The binder covers a stretch of cyanophycinase from Paraburkholderia in which largely hydrophobic β-strands are bordered by helices and by more polar loops. All structures and binding effects described here are computational predictions, and none has been measured.

The target sequence is: MARDDSLGSVDGVFLIGSDPARLSETLSATPIAQQIIRRNAKGMPVAGVSAGAAFLPRQMIAAGKSGTTPRADIVELAPGLCLIDKLVIDQHFRHQDRLGRMLMALTYNPDAIGIGLDEDTAAFIGPDQKLQVMGTGGITVVDTSQLQHSAIHPDRRHAPVSMIGLHLDILVEGNVYDMSAHLASIGH

The starting design is a 66-residue minibinder: MSEKEKNKKKLLVRLIIDDPEDLAPIMYGWNSKEQAKEFFKLGKEVVKKLKSGEIKPGDTIEKKIK

Structure prediction before any mutation:
């Protein structure tokens, strides 16, 4: 691909990739990334596919291990595109058993909501801060805003991390999640 | 008919690795559910064309929306 400092006259952007760290290295702090952010603030839709979805928030899961149990060494975070605040997004979520690394990402980013995307499934987030689900799989929403207890042991990186008071919603096509209210609904 | 509805619309596709196995797009900041649905359909088409080799990483895809 040739050097391109301009987004051009487009009506939308798709970010597609398999490696979030690679997307960050390629796009972060570039003129095209700045134009994407600026144009999205004025209403241009932006979509991320697979790793491109994980890259959209302020903080992204750049690498991590599979497994349900949260452990301090299970996840590596890196700056994302910062197109959307207060989310952490992960992909291939239930198929690859990625709940543990999502939980750790939220422990490090406690003001965020976690969004786990399954295959062939889309989450549409509009300016009203409502997430709508389309496709054949599910979206897992992880909410730690009511967490009663969590502890990280910095000198015991392999030890499980206790988290008490988690809220999970499994959403399917048609369902809606209100990110401002932290509340899921059936939709229609 | 608005000027936006008459003009050809382009979608910039940035691809680091050209073999995604599935599609899970996030749409942020769209103006309407209709626009979001059109971009989801286009995204599925883009992934199929990437897998078949019809388009390549770094291509700019031009598609008339609506």
């Amino acid at each position: 691909m040739a050097r391109d400092d301009s987004l051009g006259s487009v009506d939308g952007v798709f970010l597609i990739g398999s490696d979030p760290a690679r997307l960050s290295e390629t796009l972060s702090a570039t003129p095209i990334a700045q134009q994407i952010i600026r144009r999205n603030a004025k209403g241009m839709p932006v979509a991320g596919v697979s790793a491109g979805a994980a890259f959209l928030p302020r903080q992204m899961i750049a690498a991590g291990k599979s497994g349900t149990t949260p452990r301090a060494d299970i996840v590596e975070l890196a700056p994302g595109l910062c197109l959307i605040d207060k989310l952490v997004i992960d992909q291939h979520f239930r198929h690859q058993d990625r709940l543990g690394r999502m939980l750790m990402a939220l422990t490090y980013n406690p003001d965020a909501i976690g969004i786990g995307l399954d295959e062939d499934t889309a989450a549409f987030i509009g300016p009203d801060q409502k997430l709508q689900v389309m496709g054949t799989g599910g979206i897992t929403v992880v909410d730690t805003s009511q967490l009663q207890h969590s502890a990280i042991h910095p000198d015991r990186r392999h030890a499980p991390v206790s988290m008490i008071g988690l809220h999970l919603d499994i959403l399917v096509e048609g369902n809606v999640y209100d990110m401002s209210a932290h509340l899921a609904s059936i939709g229609h | 008919m608005s000027e936006k509805e008459k003009n050809k619309k382009k979608l910039l596709v940035r691809l680091i690795i050209d073999d995604p196995e599935d599609l899970a797009p996030i749409m942020y900041g769209w103006n309407s559910k209709e626009q979001a649905k059109e971009f989801f359909k286009l995204g599925k088409e883009v992934v199929k064309k990437l897998k078949s080799g019809e388009i390549k990483p770094g291509d700019t895809i031009e598609k008339k929306i609506k």

Each variant is made from, and compared with, the best design so far, called the parent.

The first variant introduces I26K and M27S into the binder's second strand. The original residues have no assignable contacts, because the starting design cannot be placed reliably on the target. Predicted binding deteriorates versus the parent. The variant's placement is also uncertain, so no contacts explain the cost of exchanging two hydrophobic side chains for polar ones.

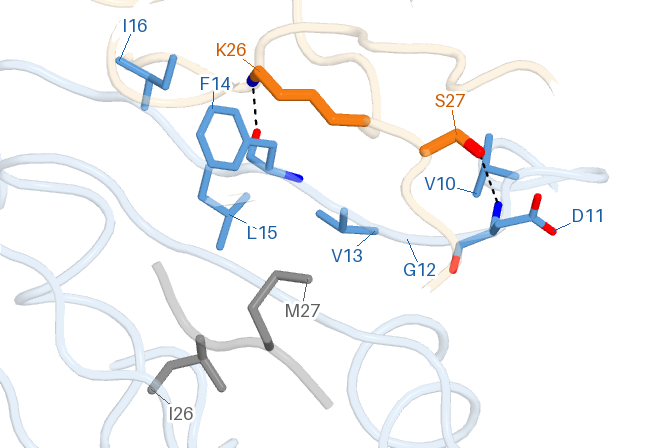
I26K and M27S near target Val13, Phe14 and Leu15, with the old binder laid onto the new pose, old side chains in gray, new ones in orange and target residues in blue. Each close-up shows one of several predicted models, with close polar atoms joined by dashes; the text follows the consensus of the predictions, so the two can differ.

The next variant combines Y28R in the second strand with A36G and K37V in the second helix, again without prior contacts for comparison. The computed verdict is neutral, and the parent stays. Binder Arg28 lies against target Leu83 and Ile84, Val37 meets target Met134, and Gly36 grazes target Phe124, but these contacts bring no evident advantage.

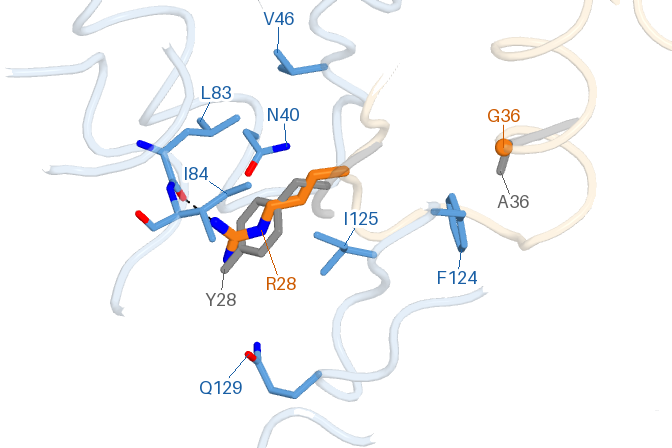
Y28R and A36G with target Asn40, Leu83, Ile84 and Phe124.

P25V, I26V and K33I alter two strand positions and one helix position of the same unplaced parent. The binder bearing them is predicted to stick better and becomes the new parent. Its Val25 forms backbone hydrogen bonds with target Thr121 and Ala123, while Val26 pairs with target Gly48 and nestles against target Ala53, Leu56 and Ile89. Binder Ile33 covers target Phe124. Proline lacks a backbone NH, so its replacement by strand-favoring valine plausibly permits the pairing, although the three mutations are not tested separately.

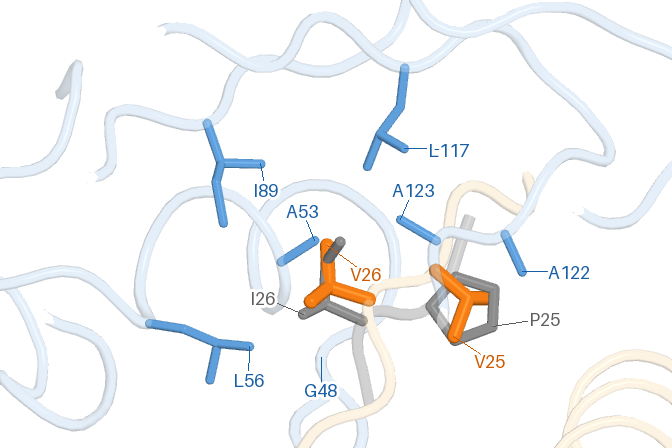
P25V and I26V among target Gly48, Ala53, Leu56, Ile89 and Ala123.

D19E, M27K and A36F follow. Binder Asp19 only brushes target Ile16 and Ser18, whereas Met27 pairs with the backbone of target Ala123 and Ile125 and, like Ala36, rests on target Phe124. Binding after these mutations is expected to be reduced, and no dependable pose remains. A charge at position 27 or a bulky ring at 36 may disturb the hydrophobic packing around target Phe124.

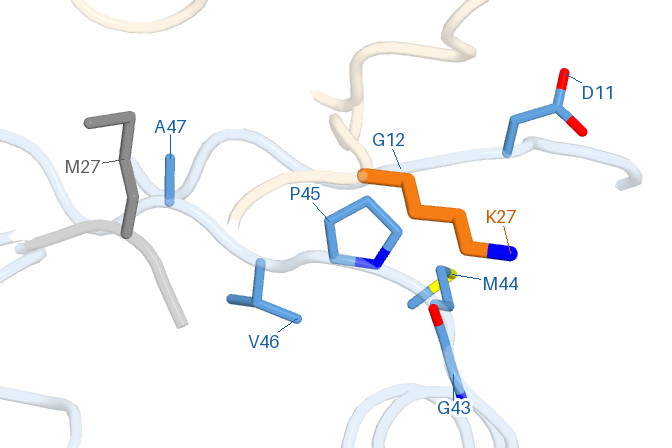
M27K near target Pro45, Val46 and Ala47, with the variant laid onto the earlier design's pose.

M27L revisits that methionine, together with G43R at a helix position that hardly reaches target Phe14. Predicted binding improves over the parent, and both mutations are kept. Binder Leu27 preserves the backbone pairing and contacts target Ala47, Phe124 and Met134. Binder Arg43 lies across target Phe14 and Val49 and forms a salt bridge with target Asp120. Either could help: leucine extends the nonpolar contact, and arginine offers both an aliphatic stem and a complementary charge.

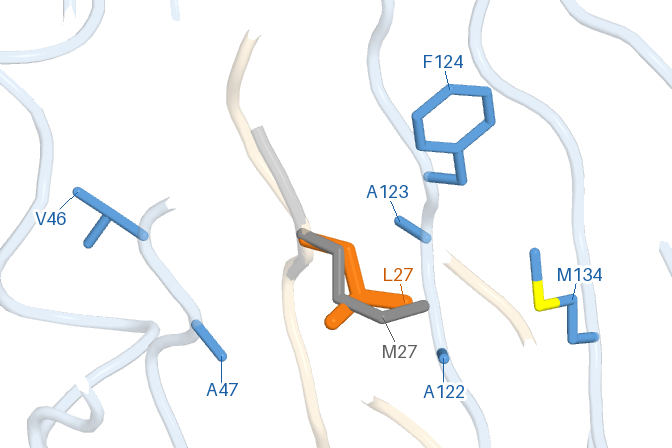
M27L beside target Ala47, Phe124 and Met134.

In the variant with K10G, L15N and F40R, the first two mutations replace residues that only skim target Asp11 and Ile16, respectively. The third removes a ring seated on target Thr121, Ala122, Met134 and Gly135. The computed verdict is a large loss, and the binder can no longer be placed with confidence. Arginine probably suits the ring's site poorly, though glycine and asparagine could also destabilize the first strand.

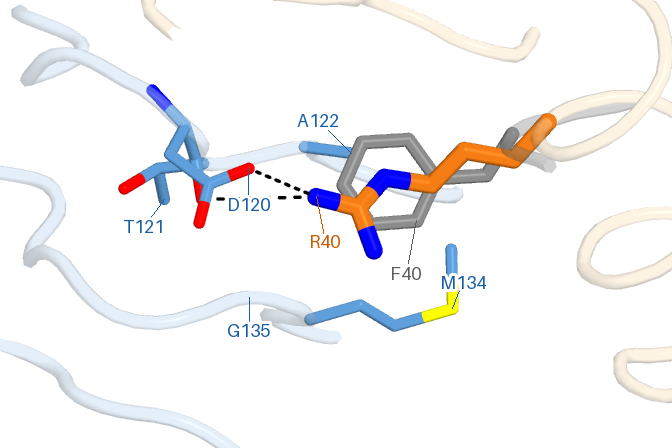
F40R with target Asp120, Ala122, Met134 and Gly135.

E21K and A24E change two residues whose backbones hydrogen-bond to target Ser50, with binder Ala24 also touching target Leu117. This binder is predicted to hold the target less well than the parent. Its Glu24 gains hydrogen bonds to target His92 but approaches the like charge of target Glu119, while Lys21 makes no lasting contact. Either the repulsion or the disengaged loop residue could be responsible.

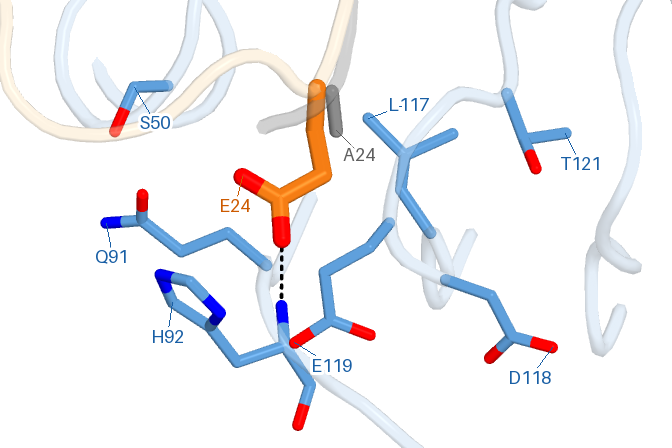
A24E near target Ser50, His92, Leu117 and Glu119.

L12K and L23A replace two leucines, the first paired through its backbone with target Gly12, the second leaning on target His92 and Glu119. Modelled binding after these mutations is improved, and both are carried forward. Binder Lys12 adds backbone hydrogen bonds to target Asp11, and Ala23 engages target Ser50 while retaining a backbone bond to target Asp120. Since the new bonds involve the binder's main chain, the benefit may lie in a better seating of strand and loop.

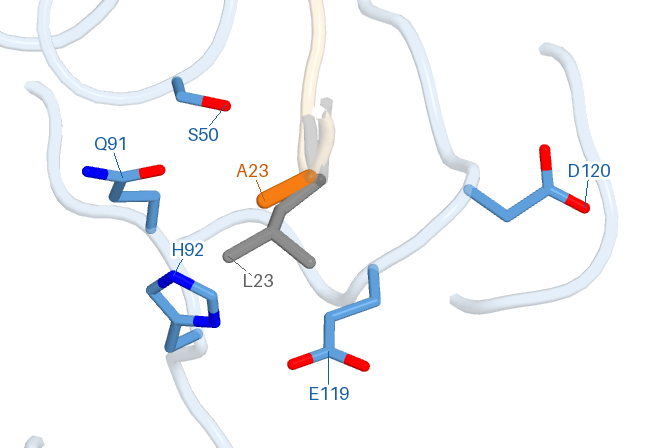
L23A with target Ser50, His92, Glu119 and Asp120.

P20S, L27E and A36K are then combined. Binder Pro20 is in marginal contact with target Ile16, while Leu27 and Ala36 share the patch around target Phe124. Predicted binding deteriorates sharply versus the parent, leaving no reliable pose. As with M27K and A36F, the likely lesson is that this patch resists added charge or bulk, though the positions cannot be disentangled.

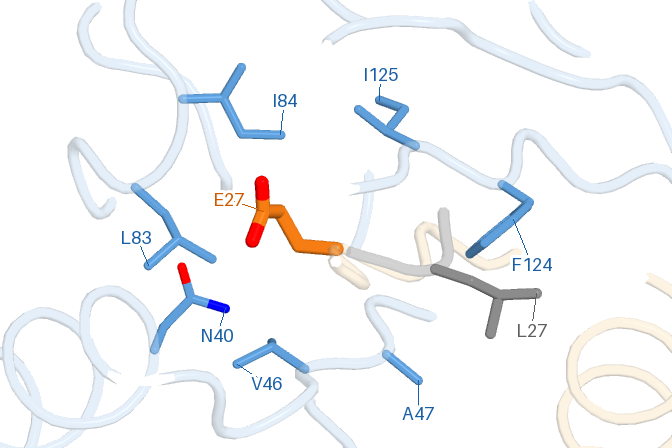
L27E near target Val46, Ala47 and Phe124, with the variant laid onto the earlier design's pose.

E21K returns alongside K37R and R43A. In the parent, Glu21 contacts target Ser18, Ser50 and His92, Lys37 touches target Met134, and Arg43 pairs with target Asp120. The prediction is a loss. Binder Arg37 gains a salt bridge to target Glu173, but Ala43 retains only target Phe14, and Lys21 again disengages. The forfeited interactions at positions 21 and 43 presumably outweigh the new one.

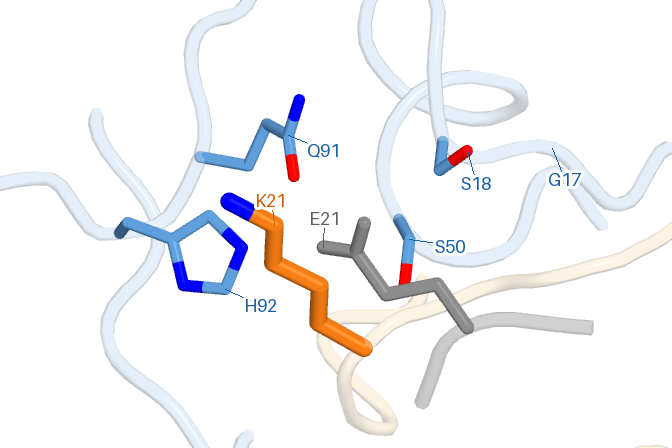
E21K with target Ser18, Ser50 and His92.

Another variant carries I16F, D22E and A24E. Binder Ile16 sits among target Val13, Leu15, Leu27 and Ile32, Asp22 grazes target Val49 and Ser50, and Ala24 contacts target Ser50 and Leu117. The resulting binder is expected to stick better than the parent and replaces it. Its Phe16 additionally reaches target Leu7 and Ile36, suggesting a more completely filled hydrophobic pocket. Binder Glu22 stays peripheral, while Glu24 hydrogen-bonds to target Ser50 and His92 despite the nearby target Glu119. That A24E is tolerated here points to E21K as the likelier liability in their earlier pairing.

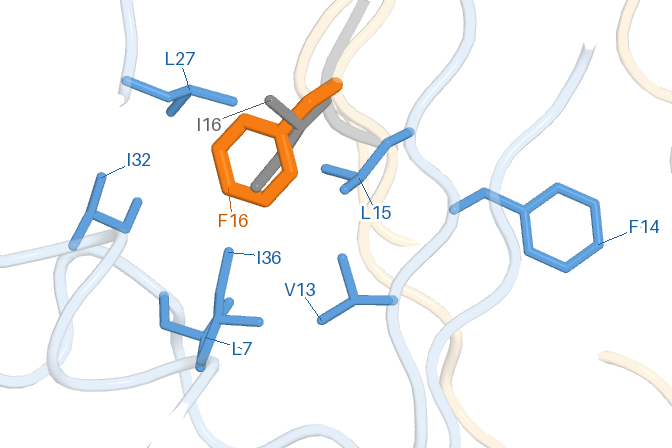
I16F among target Leu7, Val13, Leu15, Leu27, Ile32 and Ile36.

L15M and F40A alter a leucine resting on target Phe14 and the ring that spans target Asp120, Thr121, Ala122, Met134 and Gly135. Computed binding after these mutations is greatly reduced. Binder Met15 keeps the leucine's contact, but Ala40 abandons the whole site and touches only target Phe124. The missing ring is the more probable cause.

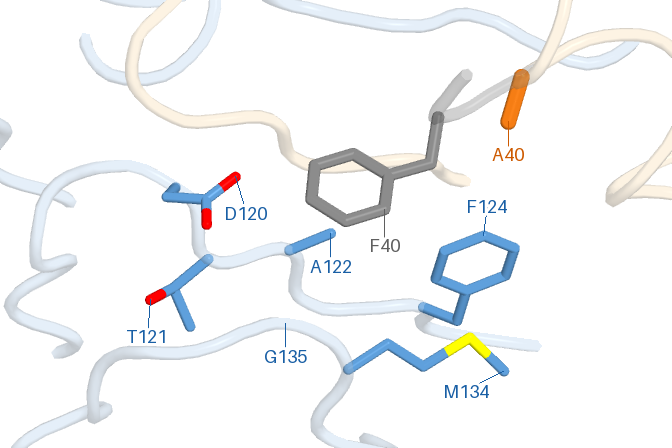
F40A with target Ala122, Phe124, Met134 and Gly135.

W30L and N31R are tried with K37R. Binder Trp30 covers target Pro45, Val46, Ala47 and Phe124, Asn31 brushes target Pro127, and Lys37 meets target Met134. Predicted binding falls far below that of the parent. Binder Leu30 keeps only target Pro45 and Phe124, Arg31 makes glancing contacts, and Arg37 again bridges to target Glu173. Leucine seems unable to replace the broad face of the indole.

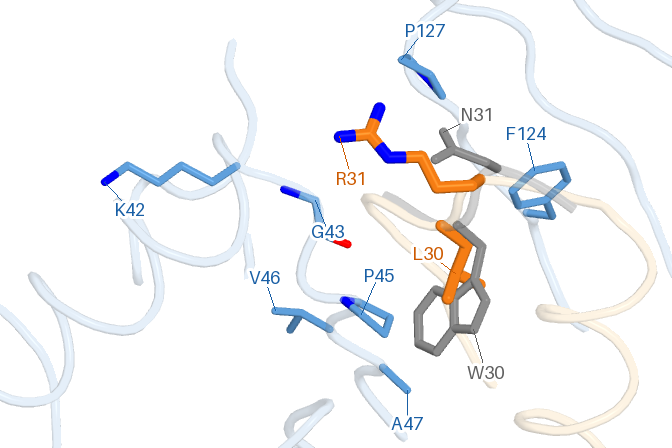
W30L and N31R near target Pro45, Val46, Ala47, Phe124 and Pro127.

K37R is next paired with L11Y, at positions touching target Met134 and Asp11, respectively. The computed verdict is a gain, and both mutations are retained. Binder Tyr11 keeps the leucine's partner, while Arg37 holds target Met134 and adds the salt bridge to target Glu173. That bridge is a plausible benefit, previously masked by accompanying mutations, but a contribution from the tyrosine cannot be excluded.

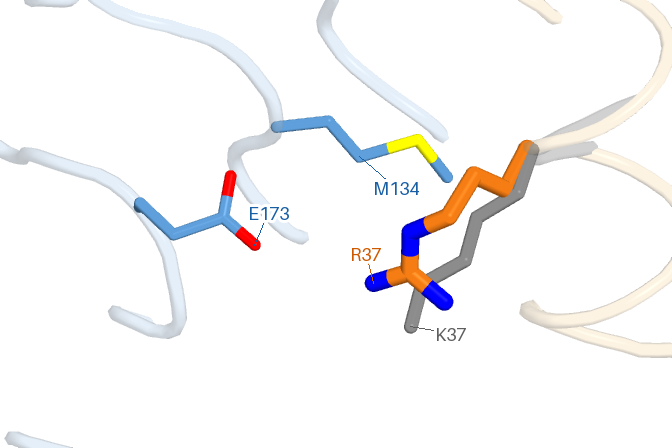
K37R with target Met134 and Glu173.

P20A and V46T affect a loop proline with no persistent target contact and a helix valine that scarcely reaches target Ile16. The binder bearing them is predicted to stick far worse than the parent. Contacts at the mutated positions are unchanged and do not explain this. However, binder Asp19 loses its salt bridge to target Arg22, and Ala23 a backbone bond to target Thr121, so the proline may help to shape the loop.

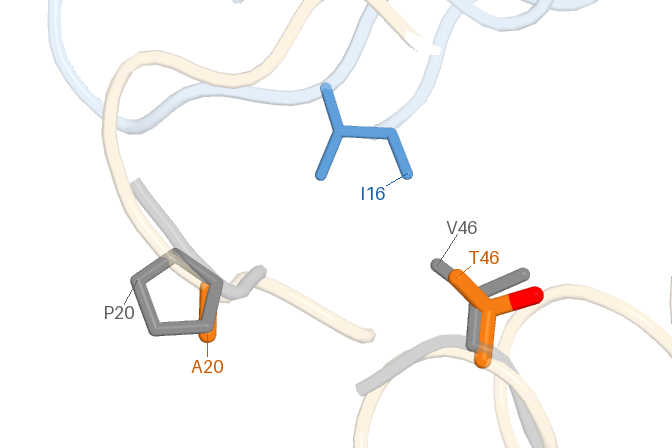
V46T and P20A with target Ile16.

W30I, R37Q and F40Y change the tryptophan over target Pro45, Val46 and Ala47, the arginine paired with target Glu173, and the ring against target Ala122 and Met134. Modelled binding after these mutations is much reduced. Binder Ile30 reaches only target Pro45 and Phe124, and Gln37 forfeits the salt bridge. Binder Tyr40 hydrogen-bonds to target Asp120 but leaves target Thr121 and Met134. All three may contribute, and the new hydrogen bonds evidently do not compensate.

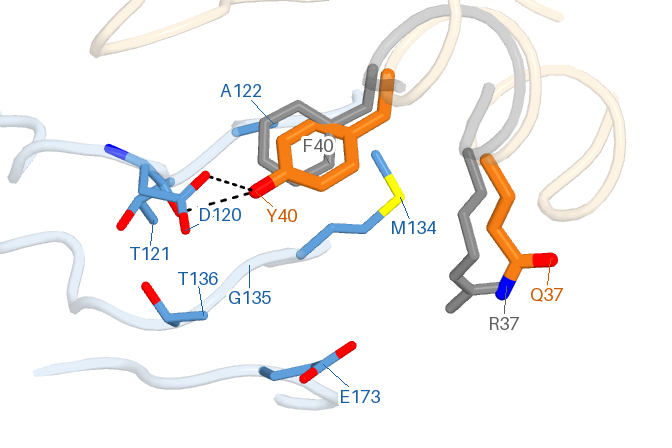
F40Y and R37Q near target Asp120, Ala122, Met134 and Glu173.

The best design overall is therefore the variant that adds L11Y and K37R to the inherited L12K, I16F, D22E, L23A, A24E, P25V, I26V, M27L, K33I and G43R. It is predicted to bind far better than the starting design, through a confidently modelled interface.

Its sequence is: MSEKEKNKKKYKVRLFIDDPEEAEVVLYGWNSIEQAREFFKLRKEVVKKLKSGEIKPGDTIEKKIK

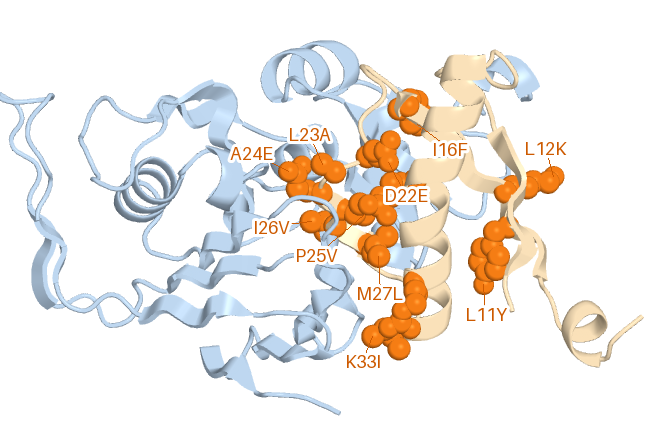
The final complex, with the target in pale blue, the binder in pale orange and side chains that differ from the start as orange spheres.

The predictions favor a binder that pairs two strands with the target's backbone and covers the adjoining hydrophobic patches, although every single-residue preference is inferred from combined mutations. In the binder's first strand, Lys12, Arg14 and Phe16 supply the pairing, and position 16 suits a large aromatic side chain. The second strand favors valines at 25 and 26 and leucine at 27. Beyond it, the preferred residues are a broad tryptophan at 30, a hydrophobic isoleucine at 33 and a small alanine at 36, the latter two over target Phe124, and phenylalanine at 40.

Charge is favored where it finds a partner: binder Arg37 with target Glu173, binder Arg43 with target Asp120, binder Asp18 and Asp19 with target Arg22, and binder Glu24 with target Ser50 and His92. The loop between the strands fares best with Pro20, Glu21 and a small residue at 23. The predictions argue against proline at 25, lysine at 21, charged side chains at 26, 27, 36 or 40, added bulk at 36, and the tested replacements of Trp30 and Phe40, even a change as modest as phenylalanine to tyrosine.